# Mutating a minibinder against a Rikenellaceae DUF2007 protein

The target was a DUF2007 domain-containing protein from Rikenellaceae.

Target sequence: MKVVQKFDNAISANICKGVLEENGVPAFVLGENLVWSTGAVNTDLVSIEVVVDDSLYDEAMRILGSEPSGQEIRQN

Starting binder: NPSEEEMMLFLVEKYPRVIKRFFRELLYKIITIIASGSPSRSERREIRKIIKEAIRLLRKILRRAPLSREDRREFRELLRDYERLL

Predicted structure:
């Protein structure tokens, strides 16, 4: 698993996950508990991570627009 | 790596339908818990925190994101709906 982005709030992290999944990339949110699912929220977390499988990292970063350093610039 | 704010603004511009659906589904979950879940005092406090976070993000989207007229109207409607829950 590789981290594609860190967030300081659960809403932004779950939006990121939703976008990846809409585009066919399974994603997971680490470091949160949602109040409506467990009855508990960890409001003290300062880093919530969205992760994907290592093999899908490059595709995920492309979907999220976070690829300027990961784009292949060498073209022959 | 872009900052989380820069990424969020990009996602709103590129995938406004997905993000509007997310906020609508979250809104319905909150309404359902309030209406039929009989949440405890602690759960109400945490729900209120989630509502405030959603409002903060929706306000940032409306202020900063490049939105079509239709998307801007729909995000404004979402913001109003969340504000009514407070």
């Amino acid at each position: 698993m590789k981290v594609v982005q860190k967030f300081d709030n659960a809403i932004s992290a779950n939006i990121c996950k939703g976008v990846l999944e809409e585009n066919g990339v399974p994603a997971f949110v680490l470091g949160e508990n949602l109040v409506w699912s467990t009855g508990a929220v960890n409001t003290d977390l300062v880093s919530i991570e969205v992760v994907v499988d290592d093999s899908l990292y490059d595709e995920a970063m492309r979907i999220l627009g976070s690829e300027p350093s990961g784009q292949e610039i060498r073209q022959n | 790596n872009p900052s989380e704010e820069e990424m969020m603004l990009f996602l709103v511009e590129k995938y406004p339908r997905v993000i509007k659906r997310f906020f609508r589904e979250l809104l319905y979950k909150i309404i359902t818990i309030i209406a039929s879940g009989s949440p405890s005092r602690s759960e109400r406090r945490e729900i209120r925190k989630i509502i405030k976070e959603a409002i903060r993000l929706l306000r940032k989207i409306l202020r900063r994101a490049p939105l079509s007229r239709e998307d801007r109207r729909e995000f404004r409607e979402l913001l109003r709906d969340y504000e009514r829950l407070l």

Every structure and every effect on binding described here was computed, not measured.

## 1. Pro2Arg + Leu26Val

The binder's Pro2 rested against target Ser66, and its Leu26, in helix 2, against target Ile11 and Trp36. On the prediction, I'd call this pair a loser for binding. Arg2 only grazed target Gln5, while Val26 lost Ile11 and hardly reached Trp36. Thinner packing probably hurt, though either mutation could have been responsible.

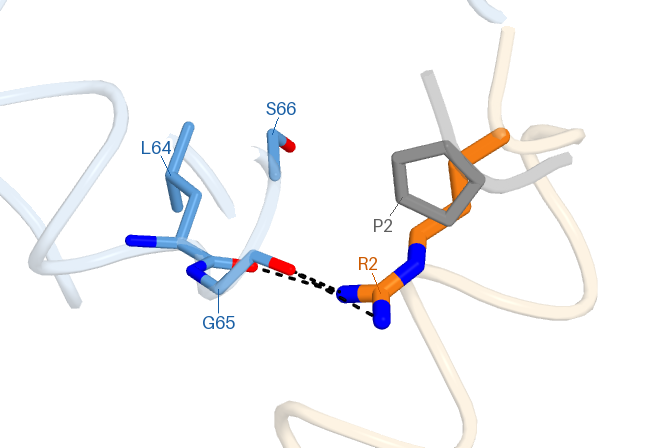
Pro2Arg, with the old side chain in gray, the new one in orange, and target Leu64, Gly65 and Ser66 in blue. Each close-up shows one of several predicted models, with close polar atoms joined by dashes; only those that persist from model to model count as bonds in the text.

## 2. Glu53Gln

Glu53, in binder helix 3, lay against target Asn9 and Ile11, near the like-charged Asp8. Glu53Gln was expected to leave affinity essentially intact and was not kept. The glutamine just brushed target Asn9, Ala10 and Ile11, so looser packing may have offset any relief from repulsion.

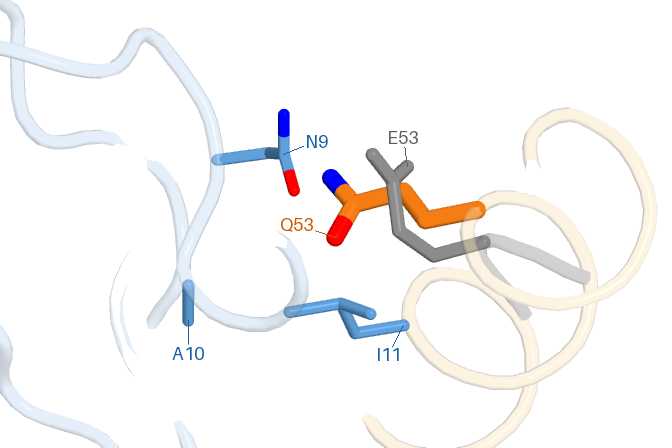
Glu53Gln beside target Asn9, Ala10 and Ile11.

## 3. Tyr15Ile

Tyr15, in the loop after binder helix 1, touched target Val19, Asn23 and Ile63 and hydrogen-bonded to the Ile63 backbone. With Tyr15Ile, predicted binding went down sharply. The isoleucine touched target Val19 and Gln75 but gave up Asn23 and Ile63, and the binder's nearby Val18 and Ile19 also lost contacts. A short, branched side chain apparently could not cover the same surface as the ring.

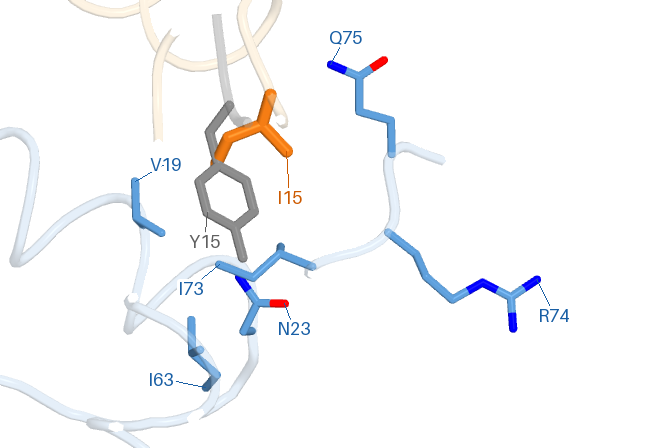
Tyr15Ile with target Val19, Asn23, Ile63 and Gln75.

## 4. Phe10Pro + Ile50Thr

Phe10 in binder helix 1 covered target Leu64 and Gly65, and Ile50 in helix 3 met target Trp36. Modelled affinity after these mutations was reduced. Pro10 made no lasting contact, and Thr50 merely skimmed target Ile11. Both gave up hydrophobic packing, and proline may also have strained the helix, so I could not single out either.

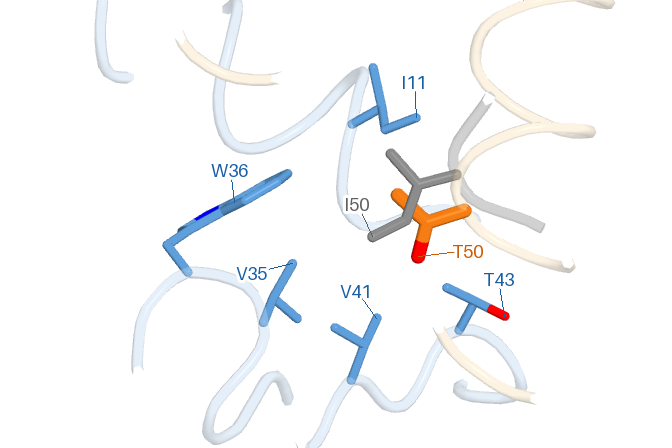
Ile50Thr near target Ile11, Val35 and Trp36.

## 5. Met7His

Met7, in binder helix 1, sat against target Gln5 and Leu64. Versus the best design so far, Met7His was predicted to be much the weaker binder. The histidine kept both neighbours and added hydrogen bonds to Gln5 and the Leu64 backbone, although binder Leu11 lost target Val19. The contacts did not explain so large a drop; perhaps burying a polar ring was costly.

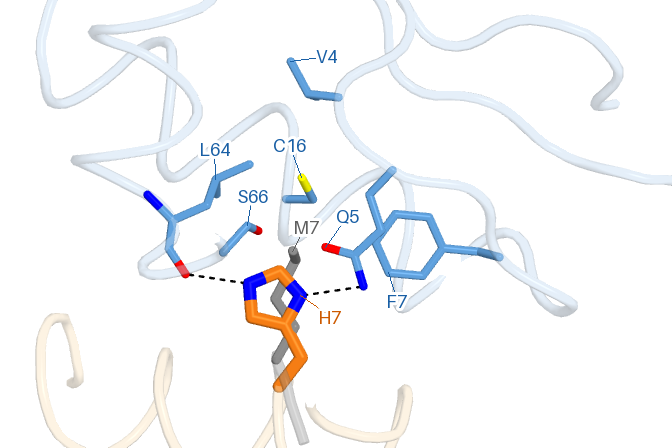
Met7His among target Gln5, Phe7, Cys16 and Leu64.

## 6. Tyr15Phe

This mutation removed the hydroxyl from binder Tyr15, the residue hydrogen-bonded to the target's Ile63 backbone. Afterwards, the binder showed parity in computed affinity with the best design so far, which stayed in place. Phenylalanine still touched target Val19, Asn23 and Ile63, suggesting that the ring mattered more than the hydrogen bond.

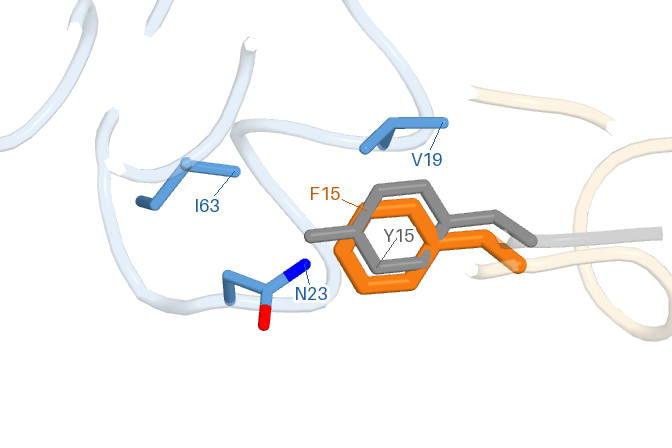
Tyr15Phe with target Val19, Asn23 and Ile63.

## 7. Lys49Arg

Lys49, in binder helix 3, scarcely reached target Thr43. I'd call Lys49Arg neutral for predicted binding, and it was not carried forward. Arginine made only glancing contact with target Val35, as might be expected of a conservative swap at the rim.

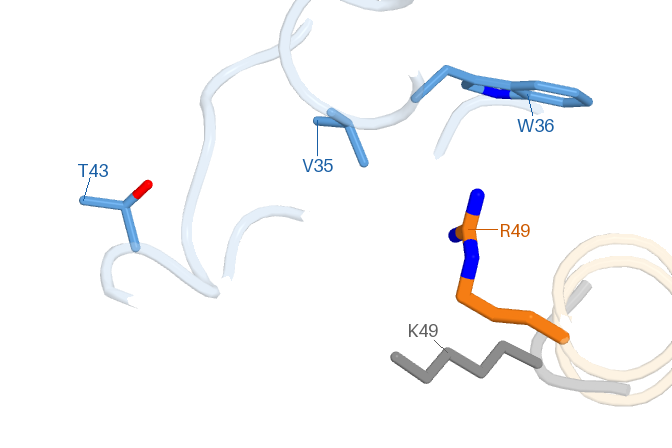
Lys49Arg near target Val35, Trp36 and Thr43.

## 8. Tyr15Gly + Glu53Gln

The binder's Tyr15 spanned target Val19, Asn23 and Ile63, while its Glu53 met target Asn9 and Ile11. Together, the mutations were expected to lower affinity greatly. The binder could not be placed reliably, so there were no contacts to interpret. Since Glu53Gln alone had been neutral, losing the ring to a flexible glycine was the likelier cause.

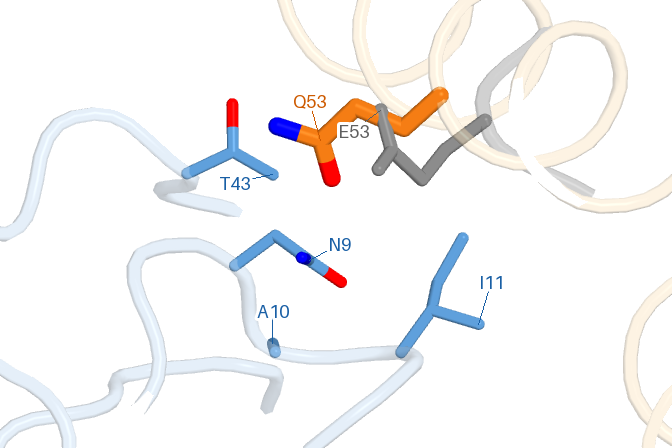
Glu53Gln with target Asn9, Ala10, Ile11 and Thr43.

## 9. Glu46Gly

Glu46, in binder helix 3, leaned on target Val35. With Glu46Gly, computed binding stayed put, and the mutation was not retained. Glycine barely met target Gly39 and Val41, which implied that the Val35 contact had contributed little.

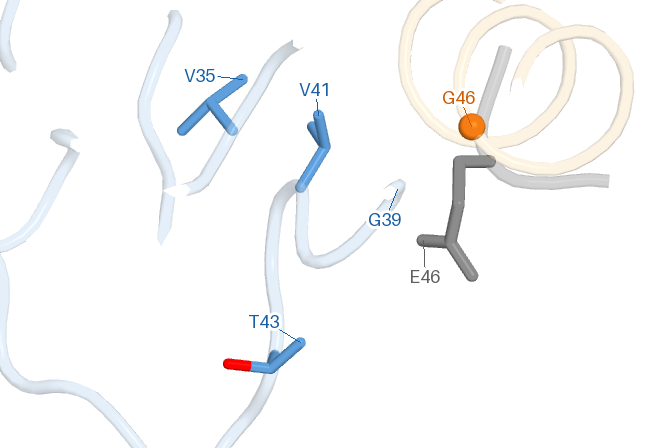
Glu46Gly near target Val35, Gly39 and Val41.

## 10. Glu53Ile

Here a hydrophobic residue replaced the binder glutamate that lay beside target Asp8, Asn9 and Ile11. Predicted affinity was about unchanged, so the glutamate stayed. Ile53 held Asn9 and Ile11, and binder Lys49 gained a salt bridge to target Asp44, but binder Phe23 lost target Ile11. Position 53 seemed tolerant of charged, polar and hydrophobic side chains.

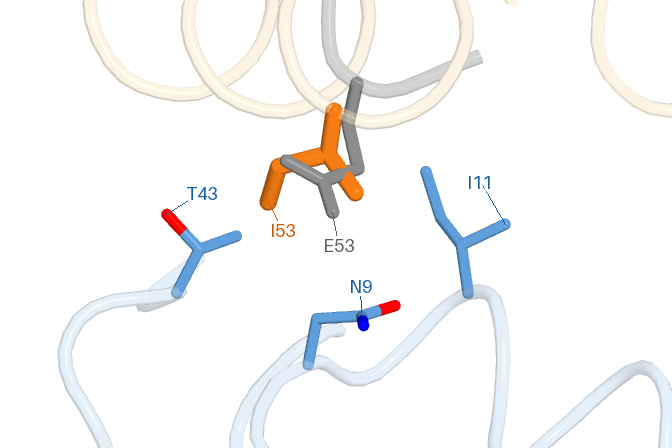
Glu53Ile beside target Asn9, Ile11 and Thr43.

## 11. Leu57Trp

Leu57, in binder helix 3, lightly touched target Ile11, Ser12 and Ile15. Against the best design so far, still the starting sequence, this variant was modelled as the weaker binder. Tryptophan packed against Ile11 and hydrogen-bonded to Ser12, but the binder's Glu4 and Tyr15 lost their bonds to the target backbone. The bulky ring may have disturbed the fit elsewhere.

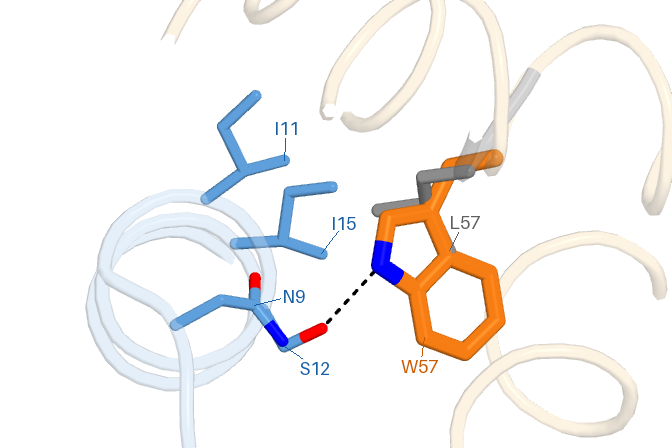
Leu57Trp with target Asn9, Ile11, Ser12 and Ile15.

## 12. Glu4Ser

Glu4, early in binder helix 1, touched target Phe7 and hydrogen-bonded to the Asp8 backbone, close to that residue's negative charge. After Glu4Ser, the binder showed a gain in predicted affinity and became the best design so far. Serine kept both interactions and added another hydrogen bond to Asp8. Nearby, binder Pro2, Met7 and Leu11 picked up target Gln5, Phe7 and Cys16, respectively. Exchanging repulsion for a hydrogen bond probably seated the helix better.

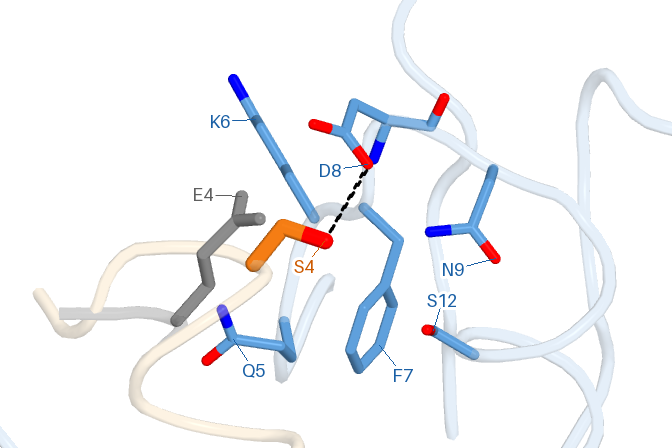
Glu4Ser beside target Gln5, Phe7, Asp8 and Asn9.

## 13. Met8Ser + Leu11Val

In helix 1 of the Ser4 binder, Met8 lay on target Ser12 and Ile15, and Leu11 on target Cys16 and Val19. I'd call this pair a heavy loser for modelled binding. The binder shifted, Val11 met target Leu64 while Ser8 only grazed it, and Ser4 left target Phe7. Shrinking both side chains likely removed bulk that held the helix in register.

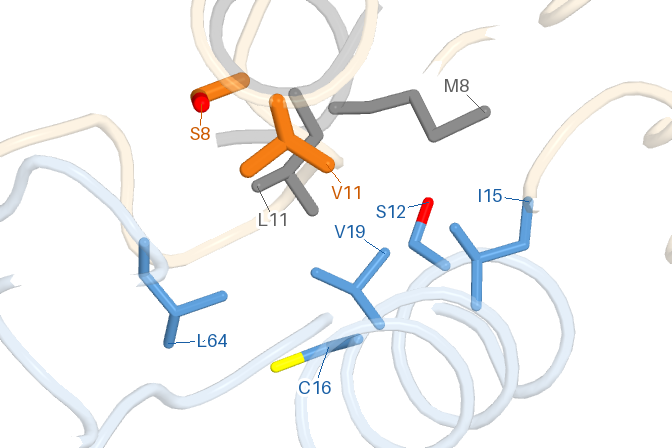
Met8Ser + Leu11Val with target Ser12, Ile15, Cys16, Val19 and Leu64.

## 14. Ser4Glu + Phe22Tyr

Binder Ser4 engaged target Phe7 and Asp8, and Phe22 in helix 2 covered target Ile11, Asn14 and Ile15. The two mutations were expected to lower affinity. Tyr22 kept the same neighbours, whereas Glu4 lost the hydrogen bonds to Asp8 and brought back the like charge. Given variant 12, that reversal could account for the loss, leaving the effect of Phe22Tyr unknown.

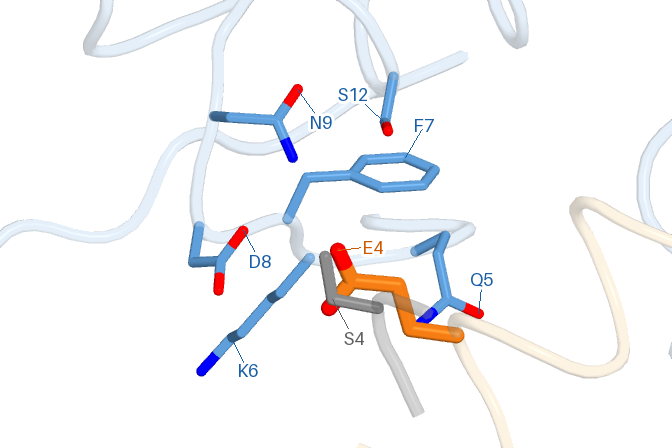
Ser4Glu beside target Gln5, Phe7, Asp8 and Asn9.

## 15. Leu11Tyr

Binder Leu11 nestled against target Cys16 and Val19. With Leu11Tyr, predicted binding fell steeply. Tyrosine lay on target Ile15 and Val19, and the binder moved, taking Ser4 away from target Phe7 and the Asp8 backbone. The rigid, polar-tipped ring probably did not fit where leucine had sat.

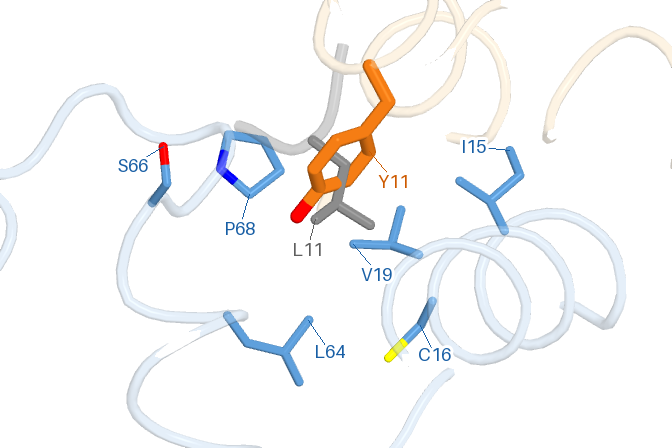
Leu11Tyr among target Ile15, Cys16, Val19 and Leu64.

## 16. Met7Phe + Arg56Met

Binder Met7 contacted target Gln5, Phe7 and Leu64, while Arg56 in helix 3 brushed target Asp8 and Asn9. Computed affinity after the pair was greatly reduced. The new phenylalanine added target Cys16, but Met56 found no stable partner, and binder Pro2 and Ser4 lost hydrogen bonds. The ring may have wedged the start of helix 1 away, although removing a positive charge near Asp8 could also have hurt.

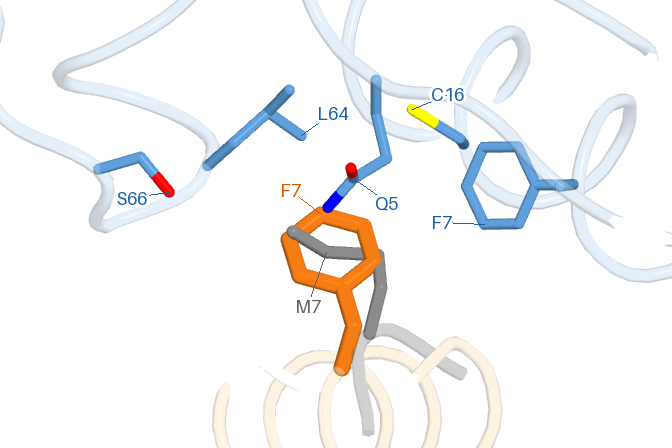
Met7Phe among target Gln5, Phe7, Cys16 and Leu64.

## 17. Leu11Met + Ile19Val

The binder's Leu11 touched target Cys16 and Val19, and its Ile19, in helix 2, touched target Ile15. Versus the best design so far, this variant was predicted to be the stronger binder, and both mutations were kept. Met11 retained leucine's partners and also reached target Phe7 and Ile15, while the new valine stayed on Ile15. Flexible methionine plausibly filled the site better, but neither mutation was tested alone.

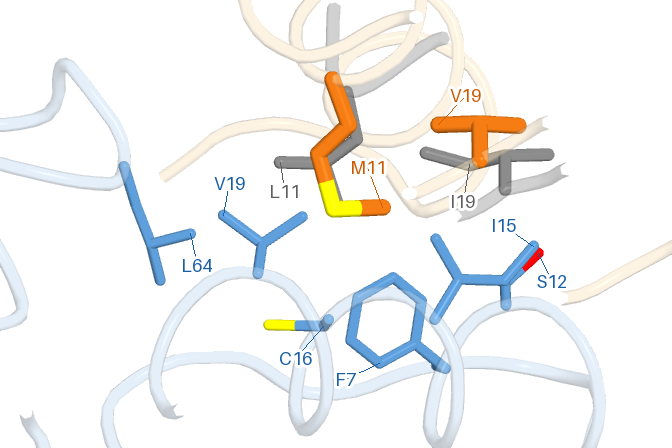
Leu11Met + Ile19Val with target Phe7, Ile15, Cys16 and Val19.

## The final design and what the predictions favored

The best design overall carried Glu4Ser + Leu11Met + Ile19Val and was predicted to bind better than the start, with a confidently modelled interface.

Final binder: NPSSEEMMLFMVEKYPRVVKRFFRELLYKIITIIASGSPSRSERREIRKIIKEAIRLLRKILRRAPLSREDRREFRELLRDYERLL

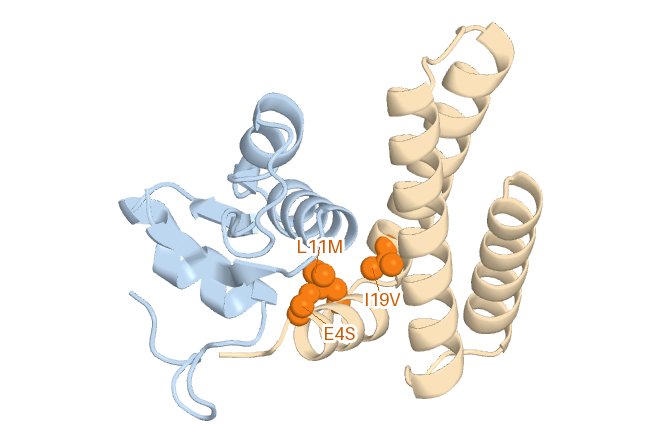
The final complex, with the target in pale blue, the binder in pale orange and the side chains that differ from the start as orange spheres.

The predictions favored hydrophobic cover for target Phe7, Ile15, Cys16, Val19 and Leu64, supplied by binder methionines 7, 8 and 11 with Phe10 alongside. They also favored a small hydrogen-bonding residue at binder position 4, facing target Asp8, and an aromatic ring at 15, over target Val19 and Ile63. In helix 2, Phe22 and Phe23 covered target Ile11 and Ile15, and Arg21 paired with target Glu22, though none was probed alone. Binder positions 46, 49 and 53 tolerated the substitutions tried.

The changes to avoid in the binder were glutamate at 4, histidine at 7, tyrosine at 11, tryptophan at 57 and loss of the ring at 15. Paired mutations also cautioned against phenylalanine at 7, proline at 10 and smaller side chains at 8, 11, 26 or 50. Above all, the predictions favored side chains that filled the hydrophobic surface without unseating helix 1.